# Interface changes in a nanobody against a periplasmic divalent cation tolerance protein

A tryptophan on a β-strand was the landmark of this site on the target, a bacterial periplasmic divalent cation tolerance protein. The site also took in proline-containing loops and a helical face of alanines and arginines. The binder was a 121-residue nanobody.

Target sequence: MDEARNAKDFGVVWTTLPEEAQARALARAIVEAGLGACVQRQAVRSTYLWQGALCDEAEWLLSIKTVRANFEPLARFIRDHHPYTVPEIVMLPWAASTPDYAQWVLETTRRAELPAANAGSGGASHDS

Starting binder sequence: QWQLVESGGGLVQAGGSLRLSCTASGFTRPIYDMGWYRQTAGNEREWVAWIDYLGLTEYADSVKGRFTISRDNAKNTVYLQMNSLKPEDTAVYYCAAMLEALVRAPARLYWGQGTPVTVSS

The two are predicted to dock like this:
Amino acid sequence: MDEARNAKDFGVVWTTLPEEAQARALARAIVEAGLGACVQRQAVRSTYLWQGALCDEAEWLLSIKTVRANFEPLARFIRDHHPYTVPEIVMLPWAASTPDYAQWVLETTRRAELPAANAGSGGASHDS
Amino acid sequence: QWQLVESGGGLVQAGGSLRLSCTASGFTRPIYDMGWYRQTAGNEREWVAWIDYLGLTEYADSVKGRFTISRDNAKNTVYLQMNSLKPEDTAVYYCAAMLEALVRAPARLYWGQGTPVTVSS
Repeated sequence: MDEARNAKDFGVVWTTLPEEAQARALARAIVEAGLGACVQRQAVRSTYLWQGALCDEAEWLLSIKTVRANFEPLARFIRDHHPYTVPEIVMLPWAASTPDYAQWVLETTRRAELPAANAGSGGASHDS
Repeated sequence: QWQLVESGGGLVQAGGSLRLSCTASGFTRPIYDMGWYRQTAGNEREWVAWIDYLGLTEYADSVKGRFTISRDNAKNTVYLQMNSLKPEDTAVYYCAAMLEALVRAPARLYWGQGTPVTVSS
């Protein structure tokens, strides 16, 4: 086991989306791109002020398990697919993790260095 | 004045297919996401299919594998291809659009008038 790999090199990224369909689509895309190993989705209520009015709305929280090195490309990916121009995108570093889980997260997100698979993963380059 | 106009609904036998269309016009800001919802009498509208501006899609579990959403951004049109229709798909189908929002503006869906779909056994 590589003890040089610290829990703080891993974390959870939080973002919220207003519709379940958006949250579900984004969660799947994040995993497929290798930017997160696992994305949990939770229905939440958000209370905030907007233009002087108190708002209370249902939203969907994504909890994305990933490595710190993926934060910048993941944040960019979230921003590209997010209906808010300035979305909540924050990372909470791990204080600790079991080694096998951390290893799985690391290996699963290593694919972020590869181009994301396109719709229709075609494989072989053939005419027609 | 903005509009979302659905078409393509109707009566079809179980196992059949329908293709719904929804064309957006008159919005003063870009439409970011579009989707289809459906509603039966006495129930809340439920999400069916969703597509973002870049073409990322998602489906409710009840329609996955049978329904396909697509869009033509040049025509401001979203489509729902509905195959292998079942009687439980009977509902009024609504087109929905979401405009780009600022940081924490309340999310708002814009709705079409709905197009009825009836699937007979």

All structures and binding outcomes were predicted from modeled complexes, not measured. Residues were numbered sequentially along each chain, without an antibody scheme. Each variant was compared with the parent sequence, the best design up to that point.

## 1. D33E and L56G

In the model, D33E with L56G appeared to leave the binder far worse at binding. Binder Asp33 had hydrogen-bonded to target Gln22, and binder Leu56 had covered target Ala25 and Ala29. The variant could not be placed reliably. Lengthening the acid or removing the hydrophobic cover could have been responsible.

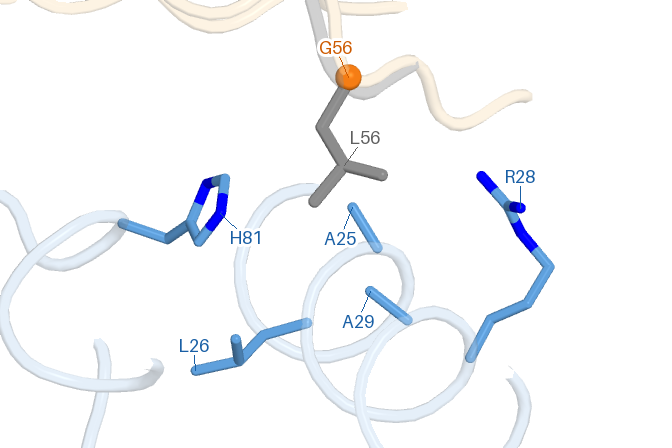
L56G, overlaid on the parent pose, with the old side chain gray, the new residue orange, and target Ala25, Arg28, Ala29 and His81 blue. Here and below, any dashes link polar atoms that lie close in one sampled model; only those that persist from model to model count as bonds in the text.

## 2. A101S and L102F

With A101S and L102F, predicted binding ranked alongside that of the parent sequence. Binder residue 101 kept its backbone hydrogen bonds to target Pro83 and Thr85 but left Tyr84, while binder residue 102 left target Trp50. Each gained a backbone hydrogen bond to Thr85, perhaps offsetting the lost packing.

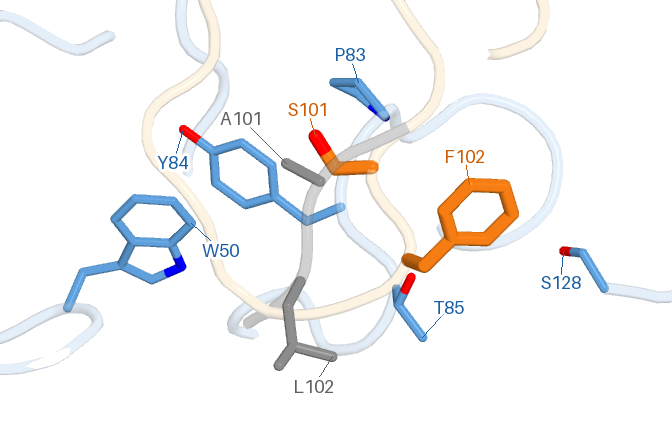
A101S and L102F with target Trp50, Pro83, Tyr84 and Thr85.

## 3. E58D and A105P

E58D with A105P was predicted to impair binding. Binder Asp58 retained the salt bridges to target Arg24 and Arg28. Binder Pro105 stayed against target Trp50 and added contacts with Tyr48 and Tyr84. Although binder Tyr37 lost its hydrogen bond to target Glu19, others formed, so the contacts did not clearly explain the decline.

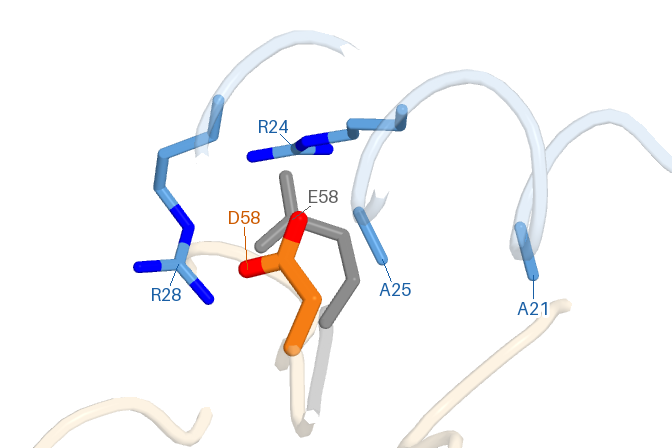
E58D with target Ala21, Arg24, Ala25 and Arg28.

## 4. V103R

Compared with the parent sequence, V103R produced roughly equivalent computed binding. Like valine, binder Arg103 lay against target Val86. It also reached target Trp50 and hydrogen-bonded to Thr85 through its backbone, with no evident benefit.

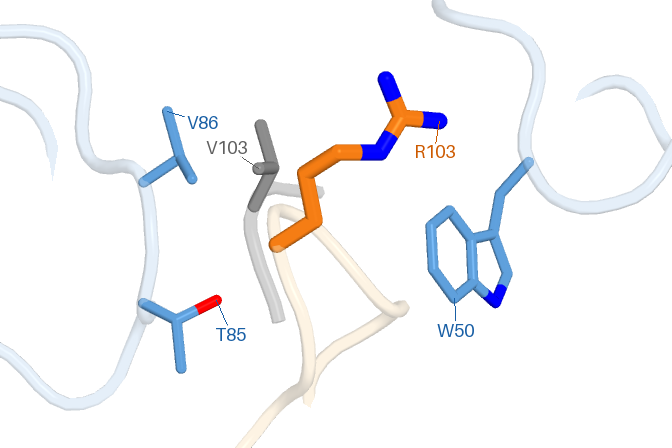
V103R with target Trp50, Thr85 and Val86.

## 5. A101G

In the model, A101G appeared to leave binding no better or worse. Removing the methyl group ended the contact with target Tyr84, but the backbone hydrogen bonds to Pro83 and Thr85 persisted, suggesting that the methyl was dispensable.

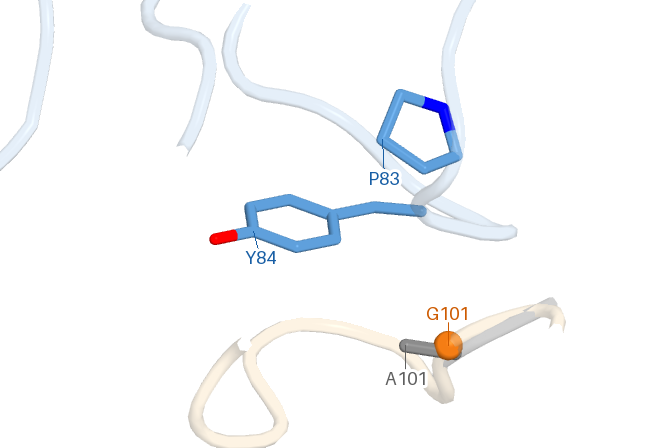
A101G with target Pro83 and Tyr84.

## 6. A101S

With A101S alone, the binder was expected to rank level with the parent sequence. Serine preserved alanine's backbone bonds to target Pro83 and Thr85 and its contact with Tyr84. All three small residues tried here therefore seemed to act mainly through the backbone.

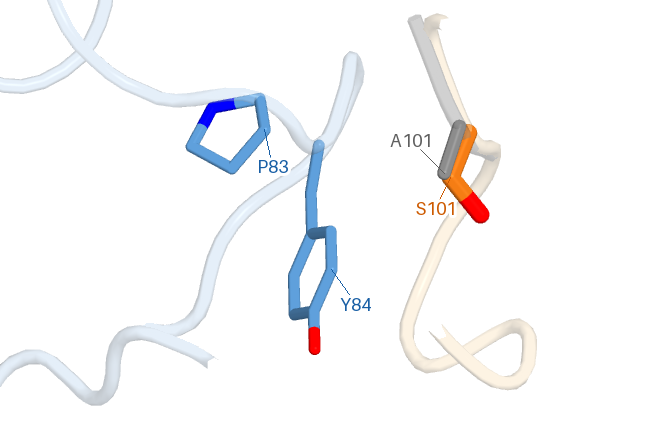
A101S with target Pro83 and Tyr84.

## 7. E58D

E58D alone was predicted to impair binding. Binder Glu58 had rested on target Arg24 and Ala25 and formed salt bridges with Arg24 and Arg28, whereas this variant gave no dependable binding geometry. Aspartate had made the same bridges in variant 3 but, being one methylene shorter, may have reached them less comfortably.

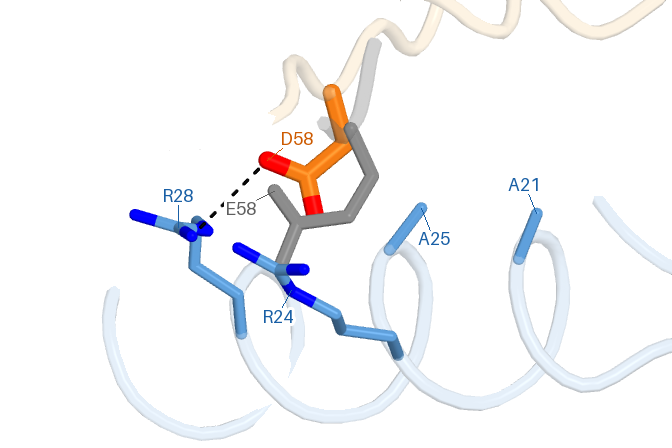
E58D alone with target Ala21, Arg24, Ala25 and Arg28.

## 8. L102E and V103Y

Relative to the parent sequence, L102E with V103Y produced tighter modeled binding. Binder Glu102 kept leucine's contact with target Trp50. Binder Tyr103 kept target Val86, and added packing against Trp50 and a backbone hydrogen bond to Thr85. An aromatic ring may suit the tryptophan better than the arginine of variant 4, which had the same partners, but neither change was tested alone. Both were carried forward.

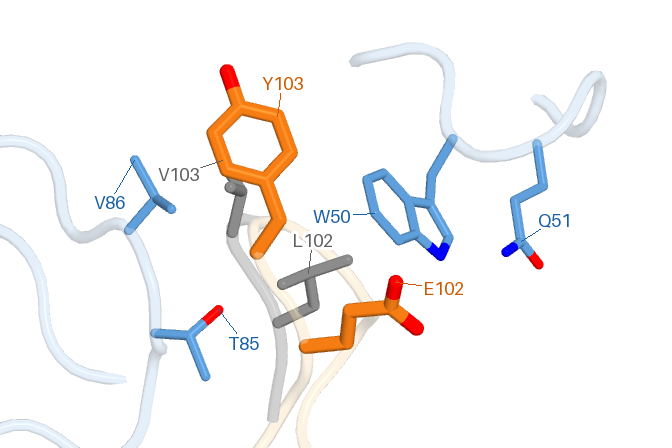
L102E and V103Y with target Trp50, Gln51, Thr85 and Val86.

## 9. E100Y

In the model, E100Y appeared to leave binding much as it was. Binder Glu100 had touched target Thr85, and tyrosine also reached Pro83. Neither the charge nor the broader surface seemed decisive, and Glu100 was retained.

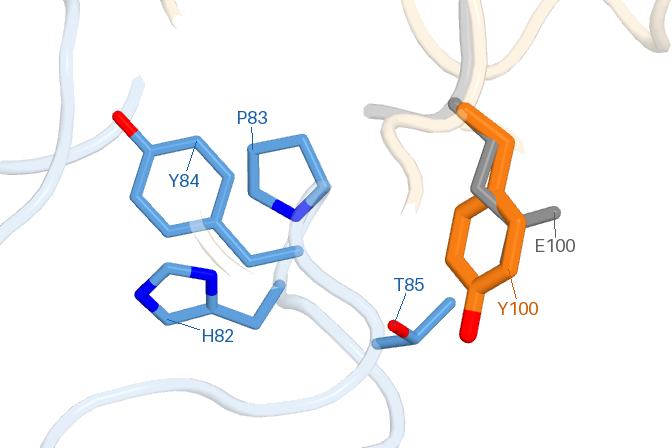
E100Y with target His82, Pro83, Tyr84 and Thr85.

## 10. M98Y

With M98Y, predicted binding ranked below that of the parent sequence. Binder Met98 had nestled among target Pro18, Glu19, Gln22 and Pro83, but tyrosine contacted only the prolines. Binder Pro106 and Leu109 also lost target Glu57 and Glu19, respectively. A rigid ring probably fitted this space less well than flexible methionine.

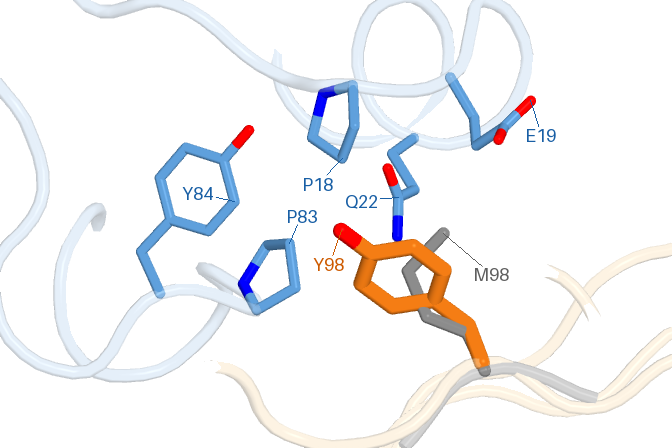
M98Y with target Pro18, Glu19, Gln22 and Pro83.

## 11. D52S

D52S was predicted to weaken binding. Binder Asp52 had hydrogen-bonded to target His81, whereas serine made no lasting contact, and binder Leu56 slipped off target Ala25. The short, neutral hydroxyl apparently could not replace a carboxylate as the histidine's partner.

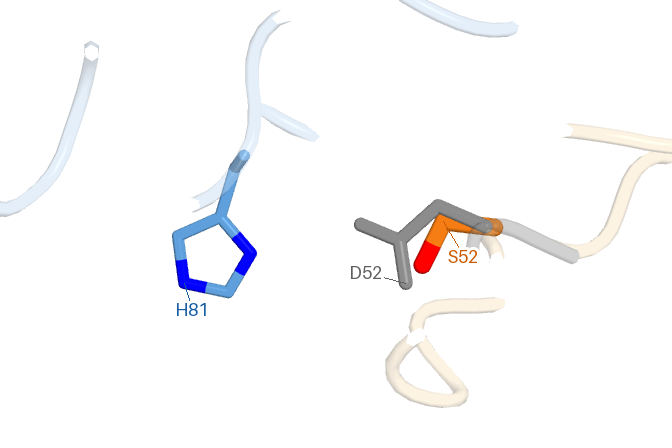
D52S with target His81.

## 12. L56Q and E102T

Compared with the parent sequence, L56Q with E102T produced far looser computed binding. Binder Leu56 had covered target Ala25, Ala29 and His81, and binder Glu102 had leaned on target Trp50. No reliable complex emerged for the variant. As in variant 1, losing a leucine from a largely nonpolar patch was a plausible cause, although a second change confounded both cases.

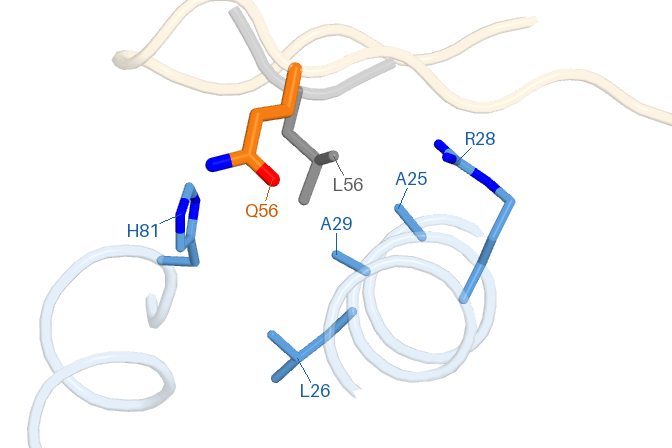
L56Q, overlaid on the parent pose, with target Ala25, Arg28, Ala29 and His81.

## 13. A105P

In the model, A105P appeared to leave the binder neither better nor worse at binding. Proline kept alanine's contact with target Trp50. Binder Arg104 gained a salt bridge to target Glu88, while binder Tyr103 lost its hydrogen bond to target Thr85. Together with variant 7, this pointed to E58D as the liability in variant 3.

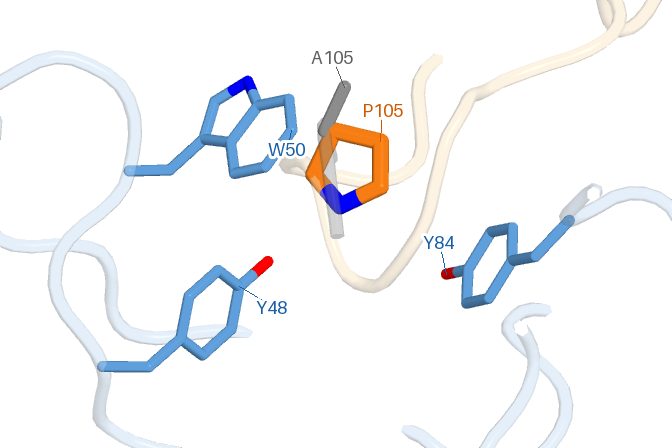
A105P with target Tyr48, Trp50 and Tyr84.

## 14. P106E

With P106E, predicted binding ranked above that of the parent sequence. Binder Pro106 had touched target Trp50, Cys55 and Glu57, and glutamate kept only Trp50. Elsewhere in CDR3, Glu102 gained a backbone hydrogen bond with target Val86, and Tyr103 shifted from target Thr85 and Val86 to Tyr48 and Tyr84. Removing proline's constraint may have let the loop settle against these aromatic residues. The change was carried forward.

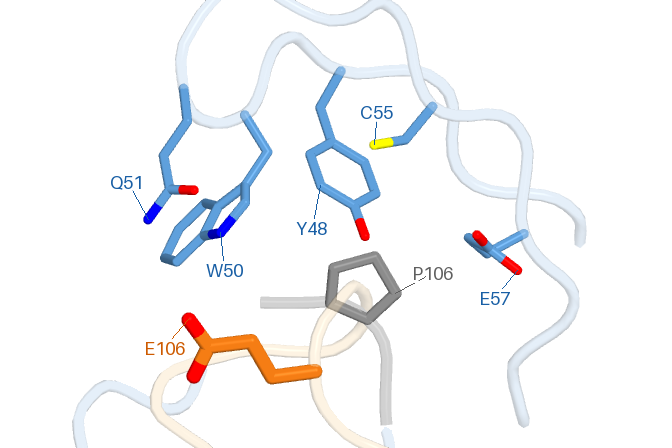
P106E with target Tyr48, Trp50, Cys55 and Glu57.

## 15. W50L

W50L, a change to the binder's own tryptophan in CDR2, was predicted to improve binding. Both side chains lay against target Ala21 and Gln22, so the contacts did not explain the gain, though the smaller leucine may have fitted the helix more easily. The change was kept.

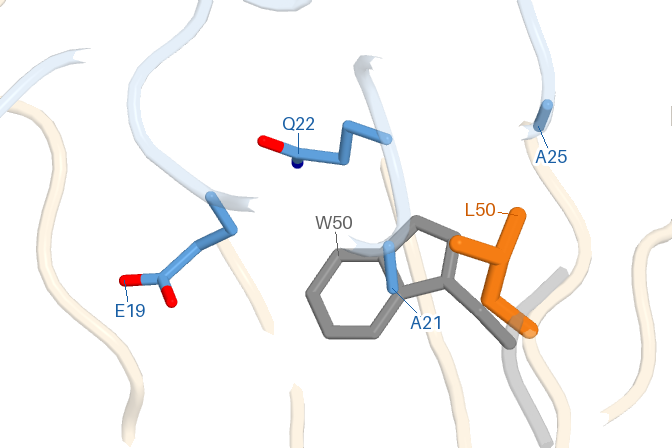
Binder W50L with target Glu19, Ala21, Gln22 and Ala25.

## Final design and target preferences

The best design carried W50L, L102E, V103Y and P106E. It was predicted to bind far better than the starting sequence, with a confidently modeled interface.

Final binder sequence: QWQLVESGGGLVQAGGSLRLSCTASGFTRPIYDMGWYRQTAGNEREWVALIDYLGLTEYADSVKGRFTISRDNAKNTVYLQMNSLKPEDTAVYYCAAMLEAEYRAEARLYWGQGTPVTVSS

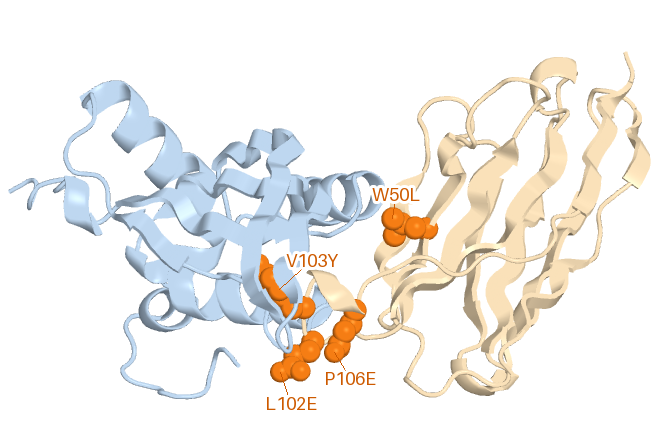
The final complex, with the target pale blue, the binder pale orange and the side chains that differed from the start as orange spheres.

Against the target's helices, the predictions favored a binder with Glu58 reaching target Arg24 and Arg28, Asp52 pairing with target His81, and leucine over tryptophan at position 50. Hydrophobic binder Leu56 over target Ala25 and Ala29 probably mattered too.

In CDR3, they favored flexible Met98 between target Pro18 and Pro83, the Glu102 and Tyr103 pair beside target Trp50, and glutamate over proline at 106. Binder position 101 bonded through its backbone to target Pro83 and Thr85 with every small residue tried, and positions 100 and 105 tolerated their individual changes.

The predictions argued against shortening the acid at binder position 58, removing it at 52, or placing a bulky ring at 98. They most strongly disfavored the two paired changes that replaced Leu56 with glycine or a polar side chain.